# Designing a minibinder for a DUF302 domain-containing protein

The target is a DUF302 domain-containing protein from Chloroflexota.

Target sequence: MSDSTVELRTLLHLPVESALQQVRAALHAEGFIIVADVDVQALLRQQLATQFYPYWLLGVCDGDLMYRMLEVDPRLGLYLPHTVVVHDTGEGIEVHIQDPGIVLTPAAPPELVAAVEAARARFGRVIAALGAVPT

Starting binder: SLDYLHLNFDEFGGSIPFLQAILNFLRTVYQVFADMLRAGDGDDSEFDPEGLRRFLRELEEQMDEVRRRIEARQ

Predicted complex (target, then binder):
């Protein structure tokens, strides 16, 4: 039947600051923790005297998934935090979430697979909630 | 000091796994801009190698702070 991937990208028709507010709220509602973020536009302007479009990089963690990954293999910490990009495409503000499934190998234990699939579903709900915001 | 970079040390408990995730985030950012500096030889546009080096030094200071917090919890 469907071999569908959960949708991990959406386009918002809001100013970037409003879009970020919605992204932060949707992530928090699903229990995700934003551990770090970078305003790349401001960084490039201030440090490199370079104009750039609105572009934000967010580092995001789910506590349960993180601990389950580290129990399986401490080296999976190299794939943390999960990345969320929020940027101006010229047609709107795109929100794109890194697929947590990138950590899965054929040898991944079922407990890790289940945790990753649950996290992917939660990220999908974040995207769906953003797509439902009235313009 | 850095208004374009926000690190959430205390809001989420600051446990070692979260501190390591912050460190990895900073390493990822560092790698991107370090690669830009290395690839930028001969670039005469508005690119400023000294500004980039200054940013990388500031980022190294942030990574050192995170490492110190991890060490303090071990």
């Amino acid at each position: 039947m469907s071999d569908s991937t959960v949708e991990l990208r959406t386009l918002l028709h809001l100013p970037v600051e409003s879009a970020l507010q919605q992204v932060r709220a949707a992530l928090h509602a699903e229990g995700f923790i934003i551990v770090a973020d970078v305003d790349v536009q401001a960084l490039l302007r201030q440090q490199l005297a370079t104009q750039f479009y609105p572009y934000w990089l967010l580092g995001v963690c789910d506590g349960d998934l993180m601990y389950r990954m580290l129990e399986v293999d401490p080296r999976l910490g190299l794939y943390l935090p999960h990345t969320v990009v929020v940027h101006d495409t010229g047609e709107g503000i795109e929100v794109h979430i890194q697929d947590p499934g990138i950590v899965l190998t054929p040898a991944a234990p079922p407990e890790l697979v289940a945790a990753v699939e649950a996290a992917r579903a939660r990220f999908g709900r974040v995207i769906a909630a953003l797509g439902a915001v009235p313009t | 000091s850095l208004d374009y970079l926000h690190l959430n040390f205390d809001e989420f408990g600051g446990s070692i796994p979260f501190l390591q995730a912050i460190l990895n985030f900073l390493r990822t950012v560092y790698q991107v801009f370090a690669d830009m500096l290395r690839a930028g030889d001969g670039d005469d546009s508005e690119f400023d190698p000294e500004g980039l080096r200054r940013f990388l030094r500031e980022l190294e200071e942030q990574m050192d702070e995170v490492r110190r917090r991890i060490e303090a919890r071990q």

Every structure and outcome here is a computed prediction, and nothing has been measured in an assay.

## Leu7→Asn and Glu58→Gln

We begin with Leu7→Asn and Glu58→Gln, which bring a large predicted loss. The binder's Leu7 sits on a strand, brushing the target's Val35 and Ala36, while its Glu58, in the second helix, grazes target Gln47. The mutant cannot be placed reliably, so we have no new contacts to read. Perhaps polar asparagine suits that nonpolar spot poorly, but either mutation could be responsible.

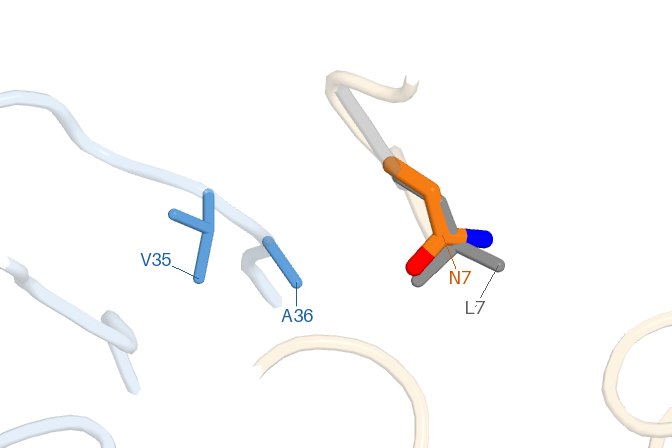
Leu7→Asn beside target Val35 and Ala36, with the old side chain gray, the new one orange and target residues blue. Here and below, any dashes link polar atoms that lie close in one sampled model; the description keeps to bonds found in a majority of the models.

## Leu7→Phe, Ala21→Val and Phe25→Tyr

With Leu7→Phe, Ala21→Val and Phe25→Tyr, we expect a much weaker binder. In the binder's first helix, Phe25 lies against the target's Ala36, Asp37, Val38, Leu57, Gly59 and Pro81; tyrosine keeps only Ala36 and Pro81. Val21 holds target Leu80 but loses Pro81. Phe7 settles against target Ala36, yet its neighbors His6 and Asn8 lose hydrogen bonds. The added bulk may be pushing the surfaces apart.

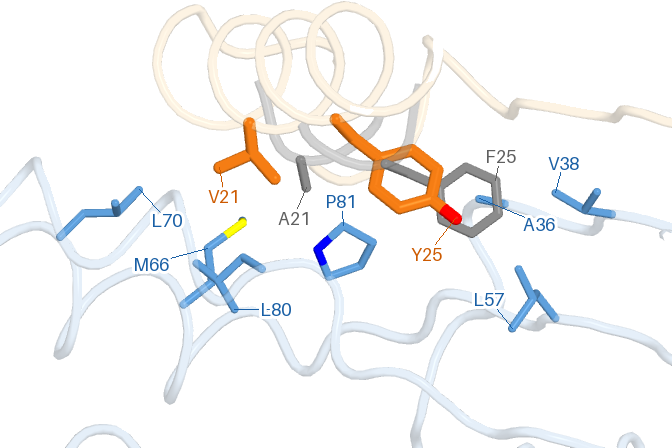
Phe25→Tyr and Ala21→Val among target residues including Ala36, Val38, Leu57, Leu80 and Pro81.

## His6→Phe, Ser15→Asp and Phe25→Tyr

Combining His6→Phe, Ser15→Asp and Phe25→Tyr leaves predicted binding about the same. This time Tyr25 keeps most of the old contacts and hydrogen-bonds to the backbone of target Val38 and Leu57. So tyrosine can fit, and the previous loss probably involves its companions. Phe6 gives up a side-chain hydrogen bond to target Asp37 but retains the backbone pairing, and Asp15 bonds to target Tyr67 as serine does. We keep the starting design.

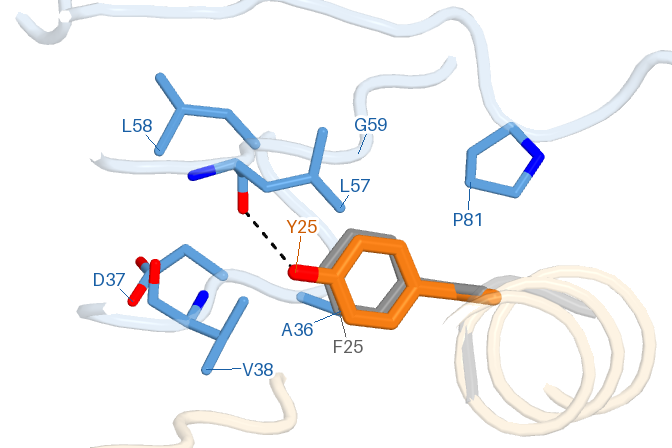
Phe25→Tyr with target Ala36, Asp37, Val38, Leu57, Gly59 and Pro81.

## Leu5→Ile and Met36→Lys

The pair Leu5→Ile and Met36→Lys is predicted to diminish binding sharply. On the binder's strand, Ile5 meets target Val38 more fully than leucine does. In the first helix, lysine loses methionine's faint contact with target Leu48. These small differences don't explain so large a drop.

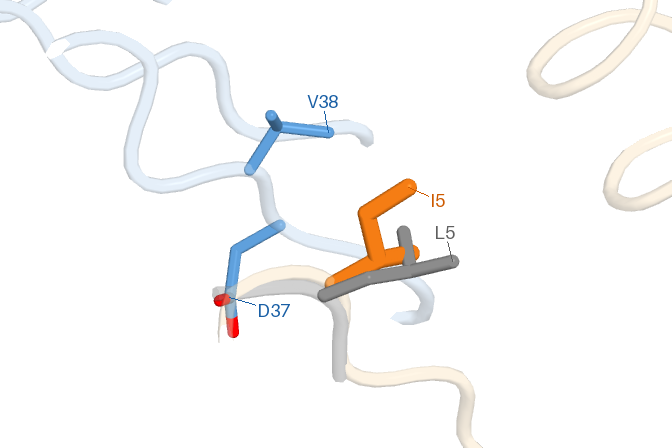
Leu5→Ile next to target Asp37 and Val38.

## Glu11→Ala and Thr28→Arg

Next come Glu11→Ala and Thr28→Arg, and the result is a predicted gain. Neither original residue has a lasting contact with the target. Arg28 now reaches from the binder's first helix to hydrogen-bond with the backbone of target Leu78, Leu80 and Pro81. Arginine suits such a site, since its long side chain ends in several donors for carbonyl oxygens. Ala11, in a loop, brings a small nonpolar group near target Ile33 and Val35. Either may help, and both go forward in the best design so far.

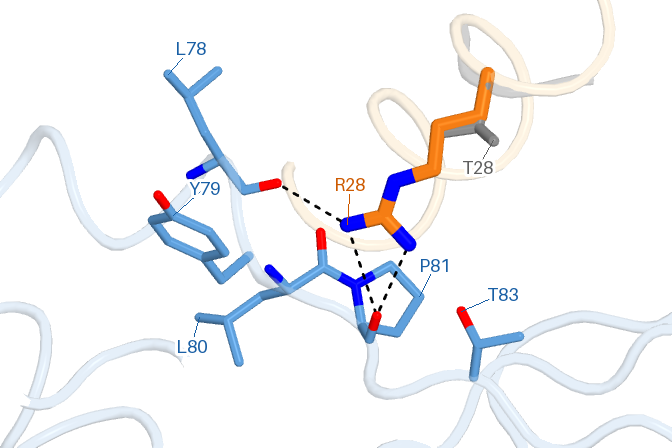
Thr28→Arg with target Leu78, Tyr79, Leu80, Pro81 and Thr83.

## Asp3→Gln, Phe25→Glu and Phe33→Thr

A large predicted loss follows Asp3→Gln, Phe25→Glu and Phe33→Thr. No dependable complex emerges, so consider what is removed: Asp3 hydrogen-bonds to target Gln46, Phe25 fills a mostly nonpolar patch, and Phe33 covers target Leu43, Leu44 and Leu48. Glutamate at 25 would bury a charge near target Asp37, and threonine offers the leucines little surface. Both are plausible causes.

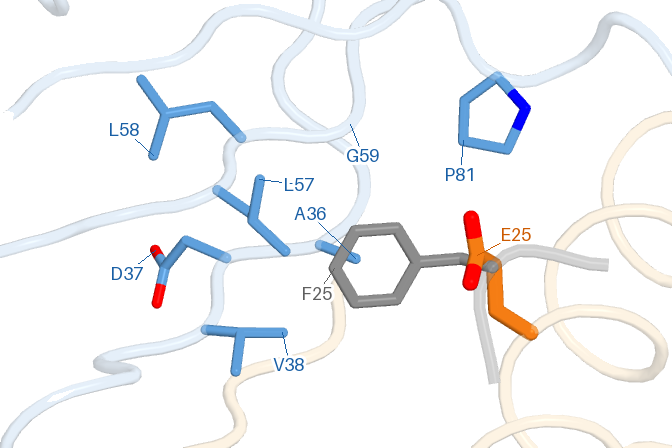
Phe25→Glu with target Ala36, Asp37, Val38, Leu57, Gly59 and Pro81.

## His6→Arg, Phe33→Leu and Arg54→Glu

The mutant carrying His6→Arg, Phe33→Leu and Arg54→Glu is expected to be a weaker binder. Arg6 preserves the backbone pairing with target Asp37, but sits near the target's positively charged Arg24. The smaller Leu33 reaches target Leu43 while losing Leu44 and Leu48. In the second helix, Glu54 drops arginine's hydrogen bond to target Gln47. This mutant alone cannot tell us which matters.

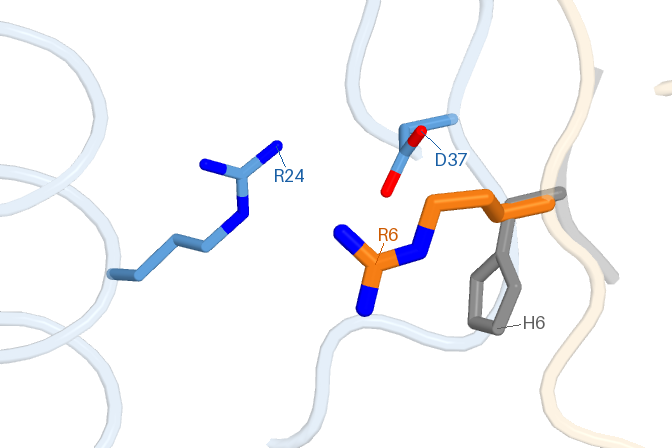
His6→Arg beside target Arg24 and Asp37.

## Tyr4→Trp, Phe47→Tyr and Phe55→Ile

Together, Tyr4→Trp, Phe47→Tyr and Phe55→Ile are predicted to boost binding. Trp4 keeps the backbone bond to target Asp39 and rests against Ala42 and Leu43, though it gives up tyrosine's contacts with Gln46 and Gln47. The binder's loop residue Tyr47 turns a glancing contact with target Leu48 into a firm one. Ile55, in the second helix, adds Leu48 to its contacts with target Leu43 and Gln47, and binder Arg54 gains a bond to the Gln47 backbone.

A closer fit around this leucine-rich target helix may explain the gain, though no mutation is isolated. All three join the best design so far.

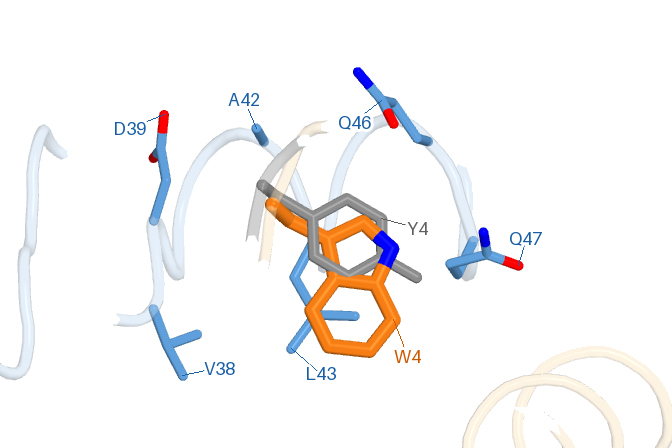
Tyr4→Trp with target Val38, Asp39, Ala42, Leu43, Gln46 and Gln47.

## His6→Arg, Val29→Leu and Gly42→Arg

Predicted binding holds level with His6→Arg, Val29→Leu and Gly42→Arg. Arg6 loses histidine's side-chain contacts with target Asp37 while keeping the backbone bond. Leu29, in the first helix, fits more closely against target Val38, and the binder's loop position 42 stays out of contact. The extra packing brings no net advantage, so nothing goes forward.

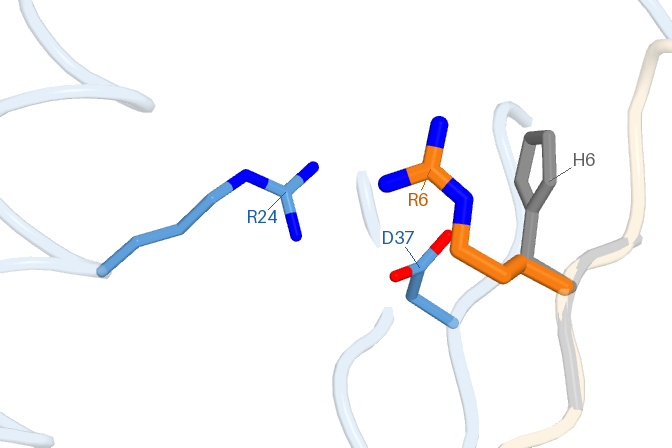
His6→Arg with target Arg24 and Asp37.

## Asp3→Ser and His6→Arg

Asp3→Ser with His6→Arg gives no clear predicted change. Near the binder's N-terminus, Ser3 hydrogen-bonds to target Gln46, which aspartate only skims in the best design so far. Arg6 again approaches target Arg24. Since that pairing of like charges is tolerated here, the earlier loss with Arg6 more likely reflects Phe33→Leu or Arg54→Glu.

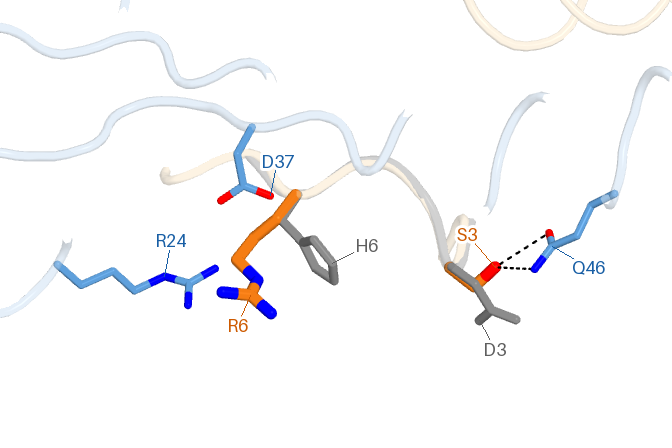
His6→Arg and Asp3→Ser with target Arg24, Asp37 and Gln46.

## Asp3→Ser, His6→Arg and Met36→Ile

Now take Asp3→Ser, His6→Arg and Met36→Ile: the prediction is essentially unchanged. Ser3 bonds to target Gln46, and neither methionine nor isoleucine at 36 engages the target. Arg6 forms a salt bridge with target Asp37, but repulsion from target Arg24 may offset it.

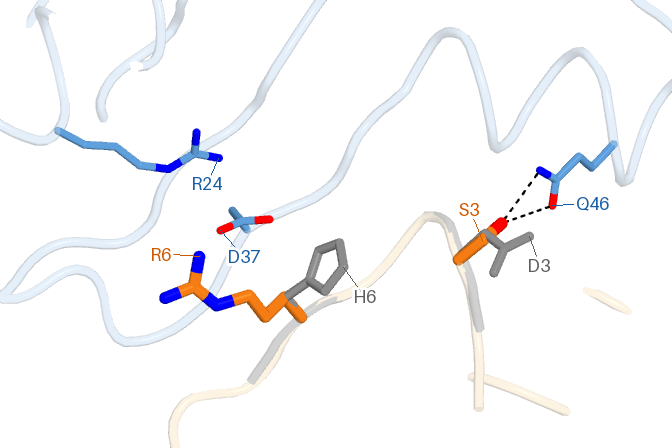
His6→Arg and Asp3→Ser beside target Arg24, Asp37 and Gln46.

## His6→Arg, Asp44→Glu and Asp48→Ser

We expect neither a stronger nor a weaker binder from His6→Arg, Asp44→Glu and Asp48→Ser. Arg6 has the same mixed surroundings, bridging to target Asp37 close to Arg24. In the binder's loop, position 44 stays clear of the target and position 48 only brushes target Leu48, before and after, so these polar swaps probably have little to act on.

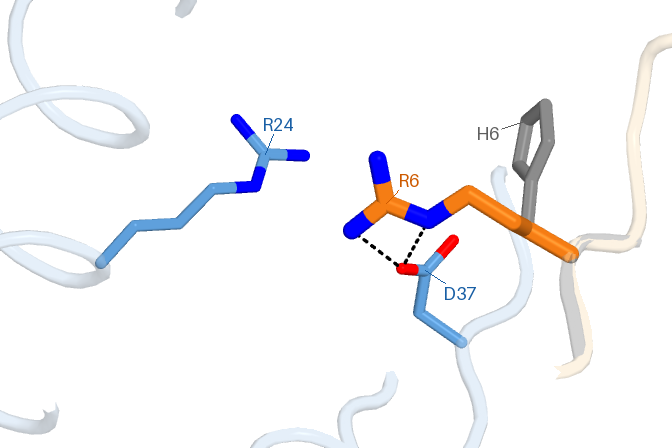
His6→Arg near target Arg24 and Asp37.

## His6→Arg and Phe12→Glu

His6→Arg and Phe12→Glu come out about even in predicted binding. The binder's loop residue Phe12 contacts target Ile33, Cys61, Asp62 and Gly63, whereas glutamate merely grazes Ile33. Why is there no penalty? Binder Phe18 picks up Ile33, Cys61 and Gly63, and may be compensating. Arg6 again bridges to target Asp37 near Arg24.

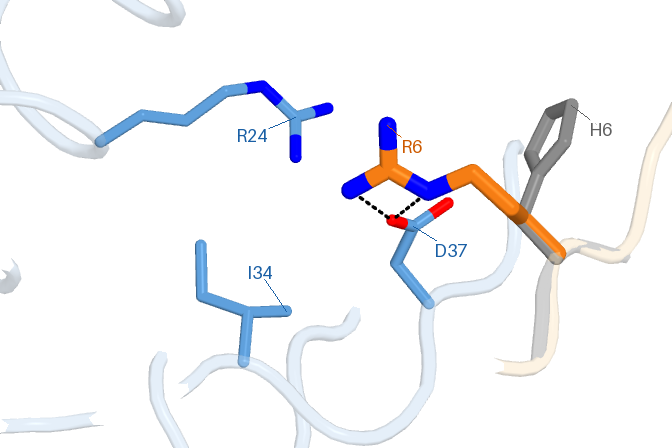
His6→Arg with target Arg24, Ile34 and Asp37.

## His6→Arg and Asp10→Glu

Pairing His6→Arg with Asp10→Glu makes little predicted difference. Neither acidic residue at the binder's loop position 10 holds on to the target. Arg6, still near target Arg24, has no salt bridge this time, yet the outcome is similar. What persists is its backbone bond to target Asp37.

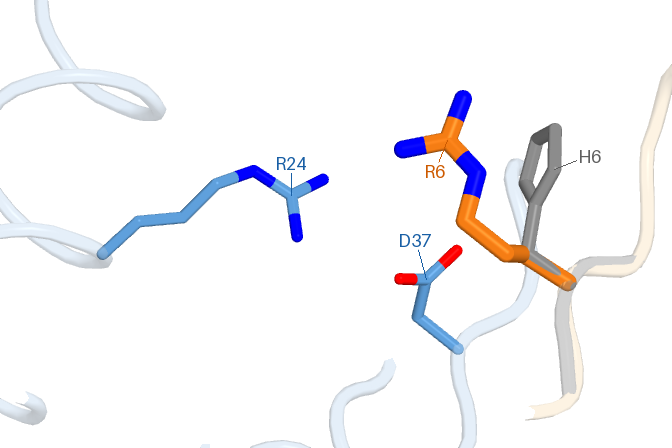
His6→Arg alongside target Arg24 and Asp37.

## Trp4→Tyr, Asn8→Leu and Phe25→Ala

For Trp4→Tyr, Asn8→Leu and Phe25→Ala, the predicted loss is large. The mutant's position on the target is uncertain, so we reason from the old contacts. Tyr4 restores a residue that fits in earlier designs, making it the least likely cause. Leucine cannot supply the side-chain hydrogen bond from binder Asn8 to the backbone of target Ile34, and alanine would leave most of Phe25's space empty.

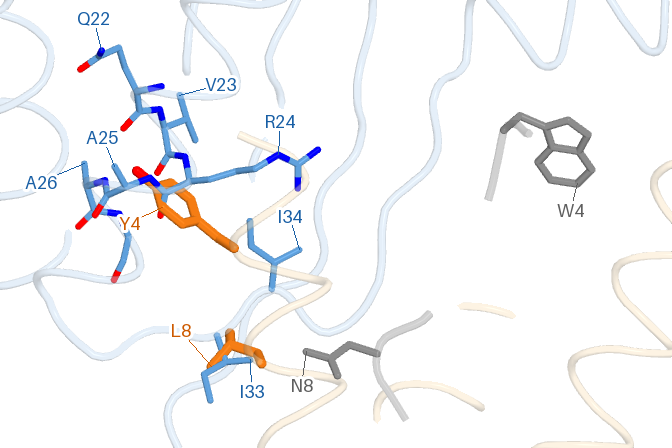
Trp4→Tyr and Asn8→Leu, with the mutant laid onto the earlier design's pose, shown with target Gln22 through Leu27, Ile33 and Ile34.

## Leu5→Phe, Leu7→Ile and Ile55→Leu

Leu5→Phe, Leu7→Ile and Ile55→Leu are predicted to diminish binding. Phe5 gains contact with target Val38, but Ile7 loosens against target Ala36, and Leu55 keeps target Leu43 and Gln47 while losing Leu48. Every side chain stays hydrophobic, which suggests that shape matters at one or more of these positions.

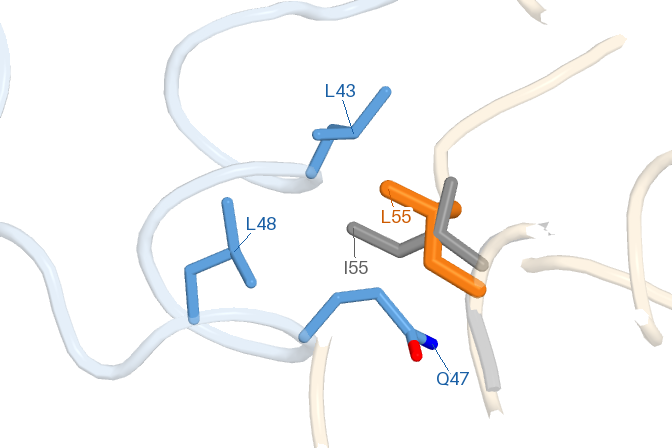
Ile55→Leu with target Leu43, Gln47 and Leu48.

## His6→Arg, Asp48→Ser and Glu58→Asp

With His6→Arg, Asp48→Ser and Glu58→Asp, expected binding stays roughly where it is. Arg6 maintains the backbone pairing with target Asp37, close to Arg24. Ser48 skims target Leu48 as aspartate does, and Asp58 adds only a faint contact with target Gln47, apparently too little to matter.

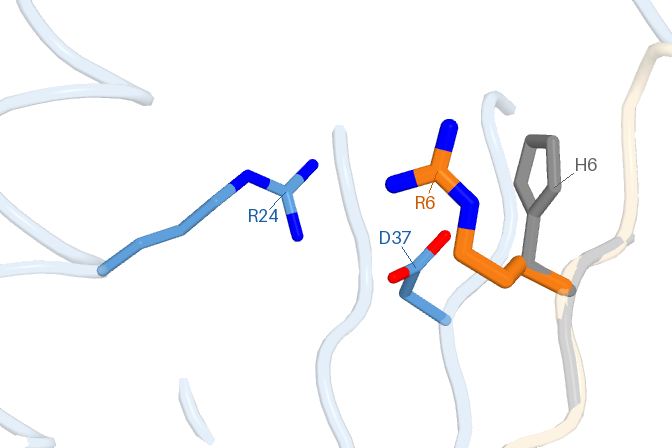
His6→Arg next to target Arg24 and Asp37.

## Phe12→Leu and Phe18→Trp

Phe12→Leu and Phe18→Trp yield no appreciable predicted gain or loss. Leu12 retains only target Gly63, while the larger Trp18, in the first helix, extends from target Val35 to Ile33 and Cys61. Once more, position 18 seems to cover what position 12 vacates. The best design so far stands.

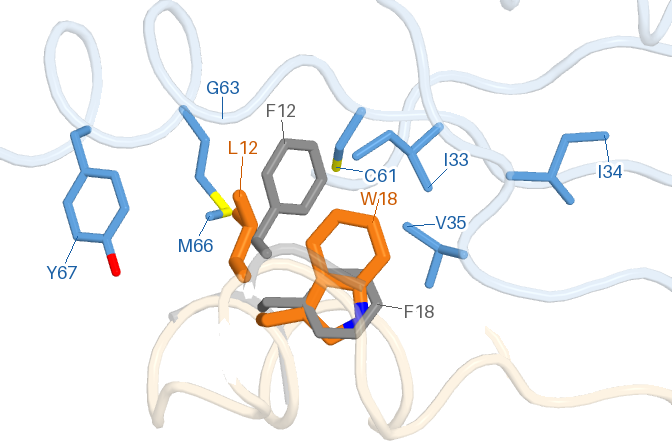
Phe12→Leu and Phe18→Trp among target residues including Ile33, Val35, Cys61 and Gly63.

## The final design

The best design overall carries Tyr4→Trp, Glu11→Ala, Thr28→Arg, Phe47→Tyr and Phe55→Ile. It is expected to be a stronger binder than the starting design, and its interface is modelled with confidence.

Final binder: SLDWLHLNFDAFGGSIPFLQAILNFLRRVYQVFADMLRAGDGDDSEYDPEGLRRILRELEEQMDEVRRRIEARQ

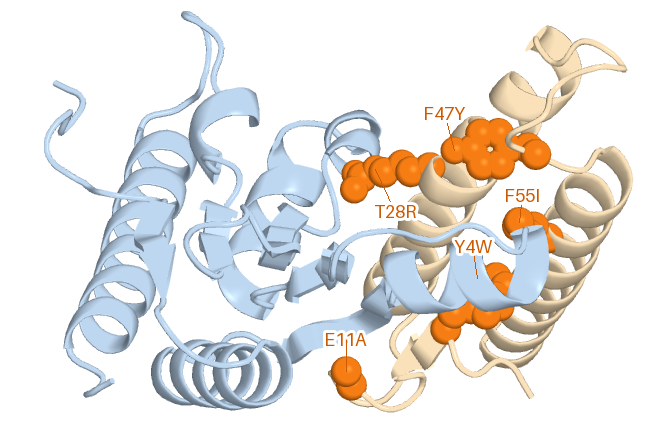
The whole final complex, with the target pale blue, the binder pale orange and side chains that differ from the start as orange spheres.

## What this target wants from a binder

The predictions favor a binder strand that pairs with the target's backbone, through binder positions 4, 6 and 8 opposite target Asp39, Asp37 and Val35. Position 6 tolerates histidine, phenylalanine or arginine, while Asn8 adds a side-chain bond to target Ile34. Leucine remains the choice at 5 and 7, where every replacement comes in a mutant predicted to be weaker.

In the binder's first helix, they favor an aromatic ring at 25 for the patch around target Val38, Leu57 and Pro81, a small residue at 21, and Asn24 and Arg28 donating hydrogen bonds to the backbone around target Leu80. Nearby, the binder's Ala11 lies against target Ile33, and an aromatic ring at 12 or 18 covers the surface by target Cys61.

Along the target's helix from Ala42 to Leu48, they favor well-fitted hydrophobic surface from binder Trp4, Phe33, Tyr47, Leu52 and Ile55, with Arg54 bonding to target Gln47.

They argue against a charged or tiny residue at binder position 25, a smaller one at 33, and crowding the strand and first helix with several larger residues at once. Swaps at the binder's peripheral loop positions bring little predicted benefit. Because these mutations all come in groups, the preference at any single position remains an inference.